Scientist: Which surface does this 94-residue minibinder cover on its target, a DUF2750 domain-containing protein from Bacteroidota? Here are the starting sequences.

Target: METNAFERFIKDVVANEKVWLLQATDGMFAMLESDDRRSYLAAWDRQEDAQAALSDEWEDYSVVEMDLKEWIHWLNEMQEDGAWIGISPDSEGKVLPFEASALLQLLIFEKKDQKTMGDL

Binder: SKIYTYEYQLPDDVLPDEAVAILYDGEVFTVVGNTIEGNIVIVLVPESFGLEEGKEYLLIILVEGKQYDKKKGKYVERNLKYEANLLKSDFTPN

Predicted complex (target, then binder):
């Protein structure tokens, strides 16, 4: 069970206020297809993990940083389309998949939680 | 239309205002429905979700509300997270 790995992703993305993606020169973001035939937007909490993915299946992509506010706005749009997010894909393309709405709710909650803890 | 429900009892000192329920089926995290009755979060899972016998689910409940703070002697705002491991048999069909 990889639930601890998603907890790291959520906490780090909120604390650092950024997420890492891969983008091609035509502006398209890196997607992967898993065994269930769904396409997942790939996202990482760490730059070095996204960079490592370039040496595998996305060598013609660039690592890009997106601030959390912008990414939350994009997740809001993606949830309306029923899109899927795969966080922290490994070198074999294994991801922890989320409905965009589920990931959005976890991020919003963590953002509020970290703000509340800081105010105490 | 058939709905499966699960009643998650919050601690007696919690007054929930809003909740979000997320269900993980071992493959994907999905938002499912909920409603609040007192200090119980009633999780609502549609038949289309496809609960399977013998399969283990992780329920995550995110609560915004108030909790009694004994040190301050009053209810204060809290963001609370709860988890439960469930089988299909833990849900009630309706």
């Amino acid at each position: 069970m990889e639930t601890n790995a998603f907890e790291r992703f959520i906490k780090d993305v909120v604390a650092n206020e950024k997420v890492w993606l891969l983008q091609a020169t035509d502006g398209m973001f890196a997607m992967l297809e898993s065994d269930d035939r769904r396409s997942y937007l790939a996202a990482w909490d760490r730059q070095e993990d996204a960079q490592a993915a370039l040496s595998d299946e996305w060598e013609d992509y660039s690592v890009v940083e997106m601030d959390l506010k912008e990414w939350i706005h994009w997740l809001n749009e993606m949830q309306e389309d029923g899109a899927w997010i795969g966080i922290s894909p490994d070198s074999e393309g294994k991801v922890l998949p989320f409905e965009a709405s589920a990931l959005l709710q976890l991020l919003i909650f963590e953002k509020k939680d970290q703000k509340t803890m800081g105010d105490l | 239309s058939k709905i499966y429900t699960y009643e998650y009892q919050l601690p007696d000192d919690v007054l929930p205002d809003e909740a979000v329920a997320i269900l993980y089926d071992g493959e994907v995290f999905t938002v499912v429905g909920n409603t609040i009755e007192g200090n119980i979060v009633i999780v609502l899972v549609p038949e289309s979700f496809g609960l399977e016998e013998g399969k283990e689910y992780l329920l995550i409940i995110l609560v915004e509300g108030k909790q009694y703070d004994k040190k301050k002697g009053k209810y204060v705002e809290r963001n609370l997270k709860y988890e439960a491991n469930l089988l299909k048999s833990d849900f009630t069909p309706n």

Colleague: It covers helices near both ends of the target chain, including Phe6, Ala102, Leu106 and Phe109, and an exposed strand running from Leu96 to Glu99. All the structures and binding changes here are computed, and none is measured. Each mutant is compared with the template, meaning the best design so far.

Scientist: The binder's Leu62, on strand 6, rests against the target's Leu106 and Phe109. Should L62Y go into affinity maturation?

Colleague: No, it is predicted to undermine binding severely. The mutant has no reliable docked position, so its contacts can't be read. A rigid ring with a polar tip probably cannot fit where leucine meets the helix.

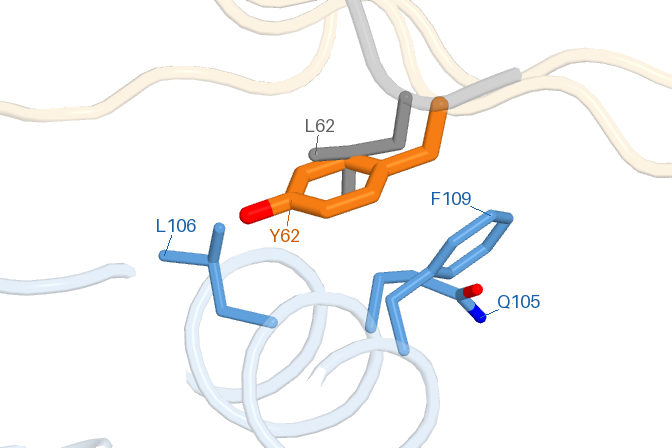
L62Y, with the old side chain in gray, the new one in orange, and target residues Gln105, Leu106 and Phe109 in blue. The close-ups each come from a single predicted structure, whose polar contacts are dashed; some don't hold up in repeat predictions, and the text doesn't count them.

Scientist: Glu83, on binder strand 7, sits near a like charge, the target's Glu7. Does E83F leave affinity intact?

Colleague: Yes, predicted affinity is about the same. The new ring only grazes target Thr3 and Glu7, while binder Leu58 picks up target Met1. Removing that repulsion apparently offers little by itself, and the template keeps Glu83.

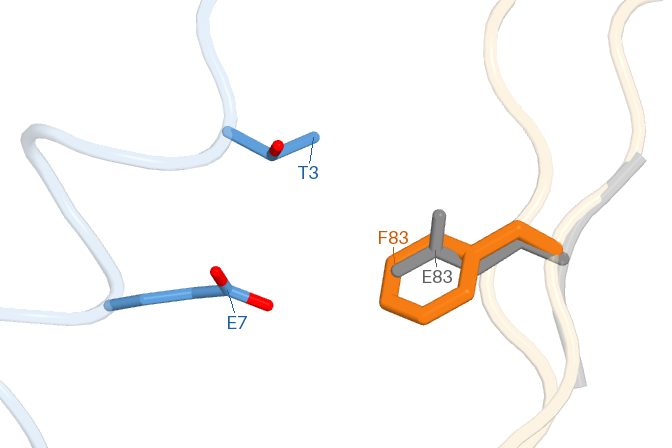
E83F beside target residues Thr3 and Glu7.

Scientist: Ile22, on binder strand 2, contacts the target's Ala102 and Leu106. Suppose I22H were introduced. What would happen?

Colleague: Binding would probably weaken drastically, and no dependable arrangement of the complex emerges. Histidine's polar nitrogens likely find no hydrogen-bond partners on this greasy patch.

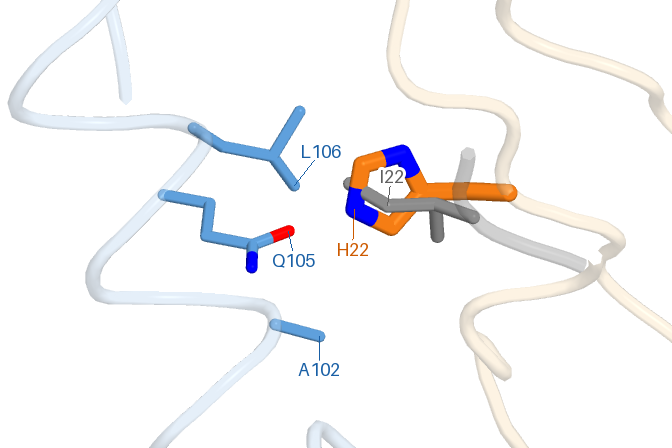
I22H with target residues Ala102, Gln105 and Leu106.

Scientist: Binder Ile60 just brushes target Phe6, and binder Asn79 lies against target Phe109. What verdict would you give I60W with N79D?

Colleague: Unfavourable; predicted binding goes down. Trp60 reaches target Phe6 and Leu106, while Asp79 keeps Phe109 but sits near the target's negative Asp113. Repulsion or crowding by the tryptophan could be responsible, and the pair can't tell us which.

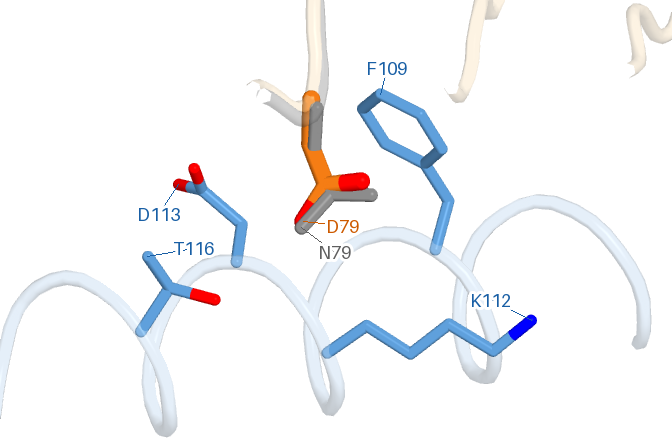
N79D with target residues Phe109, Lys112, Asp113 and Thr116.

Scientist: Val63, on binder strand 6, hardly reaches the target's Phe109. Is V63K worth taking into maturation?

Colleague: No, computed binding falls sharply, and the binder finds no convincing placement. So faint a contact doesn't explain that. Side chains alternate faces along a strand, so Val63 may support the binder's own core, where a charge would be costly.

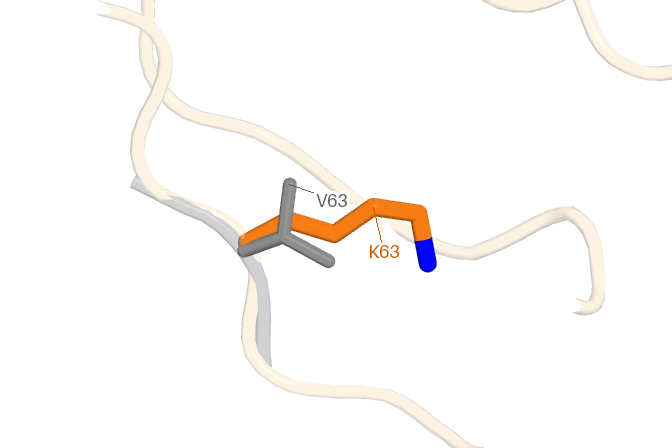
V63K, with no target residue near enough to be drawn.

Scientist: Phe29, on binder strand 3, touches the target's Phe6, Leu96 and Phe98, and its backbone hydrogen-bonds with those of Pro97 and Glu99. Does affinity survive F29M?

Colleague: No, predicted affinity drops. Met29 keeps the backbone bonds and both target phenylalanines but loses Leu96. A slim, flexible chain probably fills this hydrophobic site less well than a broad ring.

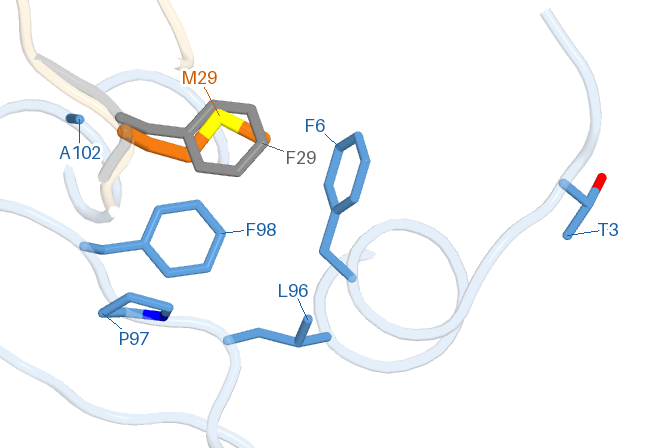
F29M among target residues including Phe6, Leu96, Pro97 and Phe98.

Scientist: Leu80, on binder strand 7, makes only glancing contact with target Phe109. What would L80E do to binding?

Colleague: It would likely improve, and this mutant becomes the template. Glu80 itself still only skims Phe109, but binder Leu62 now meets target Gln105, and binder Glu64 meets Phe109. The benefit may come from a small shift in how the sheet sits, though the contacts don't show why glutamate would cause one.

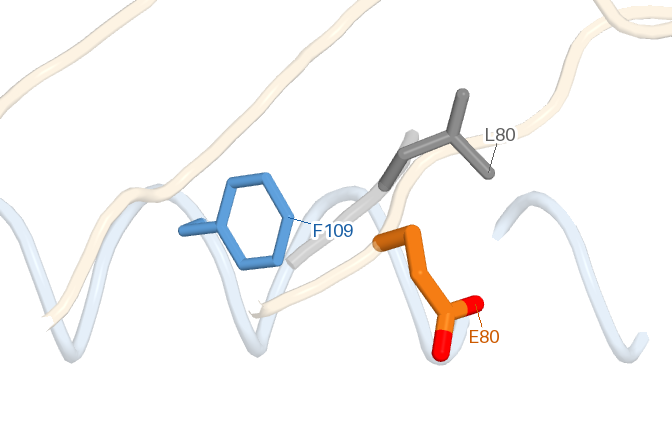
L80E near target residue Phe109.

Scientist: Val31, on binder strand 3, sits against the target's Ser101 and Ala102, with a backbone hydrogen bond to Glu99. What is your verdict on V31Y?

Colleague: Unfavourable; modelled binding declines. Tyr31 retains those contacts and adds target Gln105, but binder Leu62 loses its hold on that same residue. The ring may be too large for this spot and intrude on a neighbour's packing.

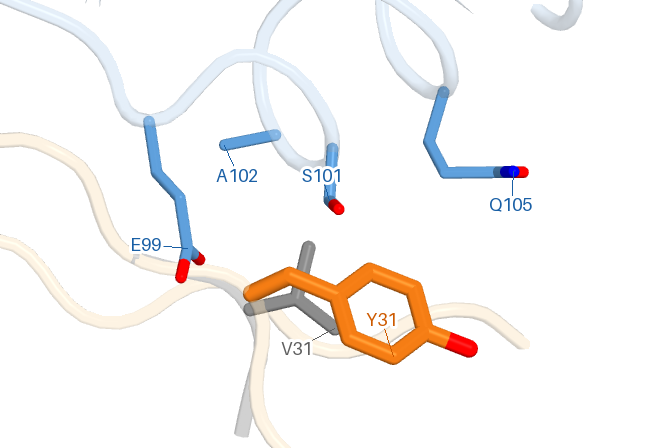
V31Y with target residues Glu99, Ser101, Ala102 and Gln105.

Scientist: In this template, binder Ile22 touches target Ala102 and Leu106, and binder Phe29 touches target Phe6 and Phe98. Should I22M and F29L go forward together?

Colleague: No, the pair is expected to undermine binding. Met22 keeps isoleucine's partners. Leu29 keeps its backbone pairing and Phe98 but trades Phe6 for Ala102, and binder Val31 loses its bond to target Glu99. Losing the ring is a plausible cause, given F29M, but neither edit is isolated.

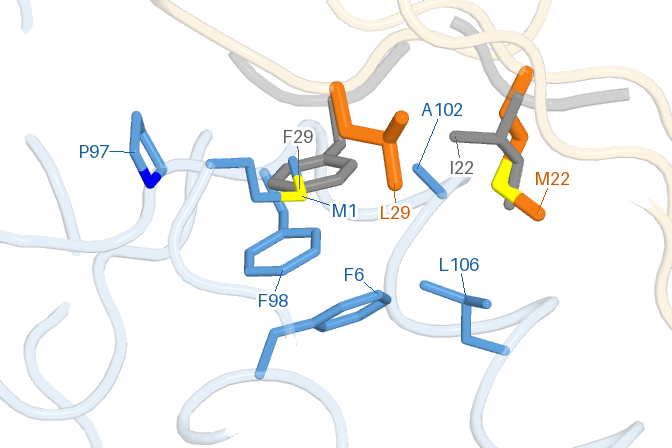
F29L and I22M with target residues including Phe6, Phe98, Ala102 and Leu106.

Scientist: Leu58, on binder strand 6, scarcely touches the target's Thr3. Does L58F leave affinity as it is?

Colleague: No, predicted affinity actually increases, so Phe58 joins Glu80 in the template. The ring settles against Thr3, probably because its larger surface bridges a gap to the target's first helix.

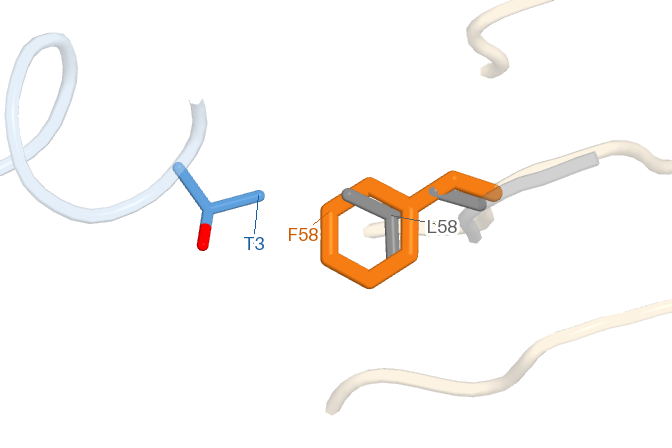
L58F beside target residue Thr3.

Scientist: Binder Asn79 still lies on target Phe109, and binder Glu83 near target Glu7. Suppose N79F and E83F were introduced together?

Colleague: Binding would likely improve, and both edits enter the template. Phe79 spreads along the target helix over Phe109, Lys112, Asp113 and Thr116, and Phe83 rests on Thr3. Elsewhere, binder Phe29, Thr30 and Phe58 gain target Leu96, Glu99 and Met1 respectively, while binder Val31 loses its Glu99 bond and binder Glu64 leaves Phe109. E83F alone changed little in the starting design, which points toward Phe79, but N79F is never tried alone and the two may cooperate.

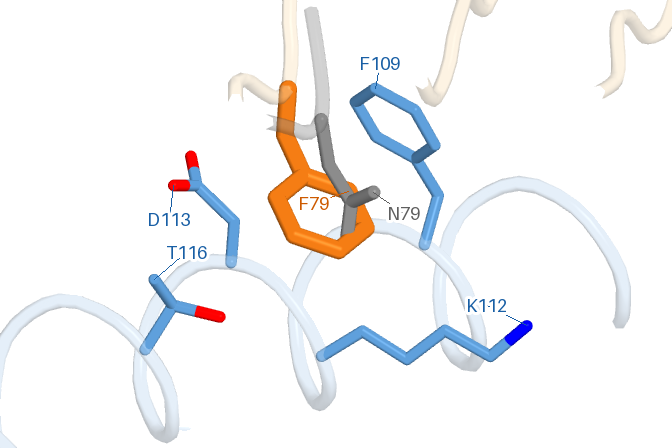
N79F with target residues Phe109, Lys112, Asp113 and Thr116.

Scientist: Binder Phe29 again contacts target Phe6, Leu96 and Phe98. How would you judge F29V?

Colleague: Very unfavourable; predicted binding plunges. Val29 keeps the backbone pairing, Leu96 and Phe98, but misses Phe6. Binder Phe58 also loses Phe6, and binder Ile22 loses target Ala102. New contacts from binder Tyr24, Thr30 and Val31 don't compensate. Valine suits a strand, but it is probably too short to fill this site.

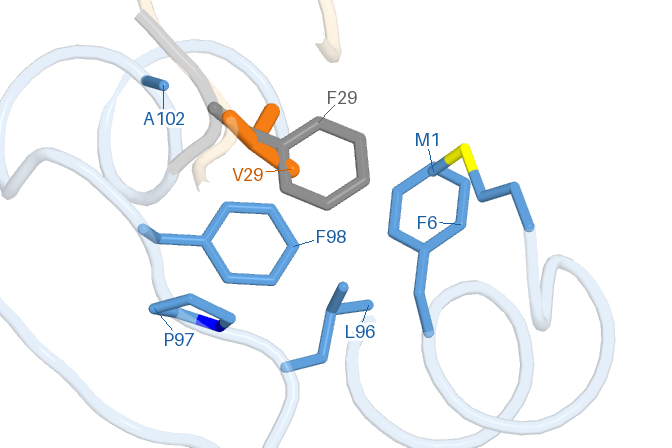
F29V among target residues including Phe6, Leu96, Phe98 and Ala102.

Scientist: Val28, in a binder loop, nestles against target Trp84, Pro97, Phe98 and Glu99. Binder Glu64 forms a salt bridge with target Lys112. Do V28E and E64Y belong in the maturation round?

Colleague: No, together they are predicted to weaken binding. Glu28 forms a salt bridge with target Arg38 and keeps Trp84 and Pro97, but gives up Phe98 and Glu99. Tyr64 lies on Phe109 and Lys112 without the charge pairing, and binder Phe29 loses target Leu96. Either the charge beside a hydrophobic patch or the lost bridge could account for it.

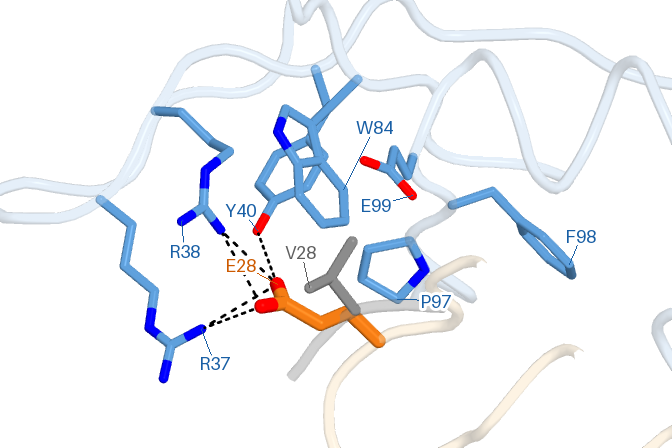
V28E with target residues including Arg38, Trp84, Pro97 and Phe98.

Scientist: Binder Val31 still sits on target Ser101 and Ala102. Is affinity preserved with V31F?

Colleague: No, computed affinity drops steeply. Phe31 leaves both residues for target Gln105, and binder Phe58 loses target Thr3. As with tyrosine, the likely trouble is too much bulk where the helix comes close. The templates differ, so I wouldn't attribute the larger loss to the missing hydroxyl.

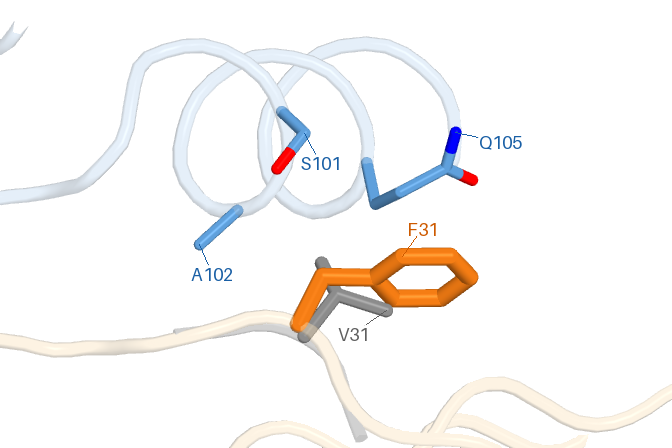
V31F with target residues Ser101, Ala102 and Gln105.

Scientist: Pro16, on binder strand 2, has no consistent contact with the target. What would happen with P16V?

Colleague: Probably little change in binding at all, so the template stays. Val16 also makes no lasting contact, presumably because it lies outside the interface. Binder Phe83 gains target Phe6, with no evident benefit.

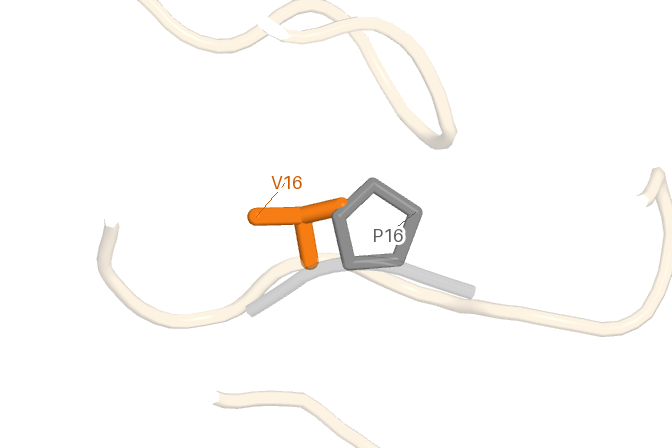
P16V, with no target residue close enough to be shown.

Scientist: Binder Phe58 now covers target Met1, Thr3 and Phe6. What verdict does F58M get?

Colleague: Unfavourable; predicted binding goes down. Met58 holds only Thr3, and binder Phe29 loses target Leu96. Phenylalanine outperforms both leucine and methionine here, which suggests that a broad, flat surface matters beyond hydrophobicity alone.

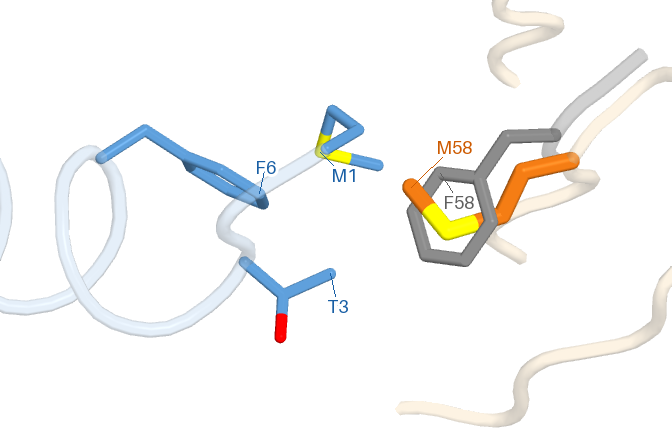
F58M with target residues Met1, Thr3 and Phe6.

Scientist: Which design is best overall?

Colleague: The one carrying L58F, N79F, L80E and E83F. Its predicted binding is far better than that of the starting design, and its interface is modelled with confidence.

Final binder: SKIYTYEYQLPDDVLPDEAVAILYDGEVFTVVGNTIEGNIVIVLVPESFGLEEGKEYFLIILVEGKQYDKKKGKYVERFEKYFANLLKSDFTPN

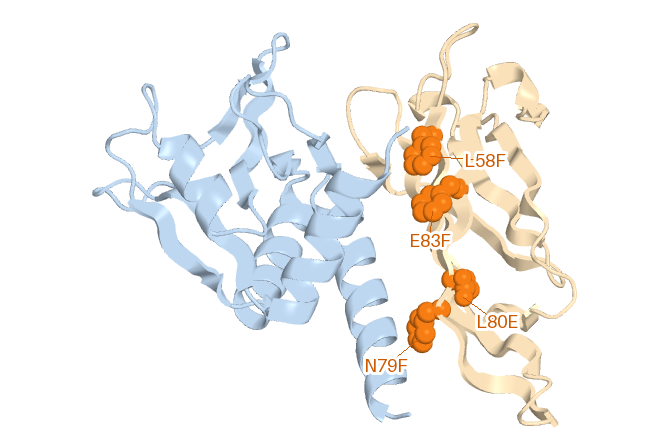
The whole final complex, with the target in pale blue, the binder in pale orange, and side chains that differ from the start as orange spheres.

Scientist: So what does this target want from a binder?

Colleague: The predictions favour a binder strand paired with the target's backbone at Pro97 and Glu99, with phenylalanine at binder position 29 filling the site among target Phe6, Leu96 and Phe98. Against the helix carrying Ala102, Leu106 and Phe109, they favour the binder's compact aliphatic residues Ile22, Val31 and Leu62.

Toward the edges, they favour aromatic surface: binder Phe58 over the start of the target chain, and Phe79 along target Phe109 to Thr116, supported only in combination with Phe83. Binder Glu80 is preferred to leucine, for unclear reasons. The final model also has binder Val28 on target Trp84, and salt bridges from binder Glu64 to target Lys112 and from binder Lys81 to target Glu7 and Glu110, though none of these positions is tested alone.

The predictions argue against rings at binder positions 22, 31 and 62, smaller side chains at 29 and 58, and lysine at 63. More tentatively, they discourage acidic residues at 28 and 79.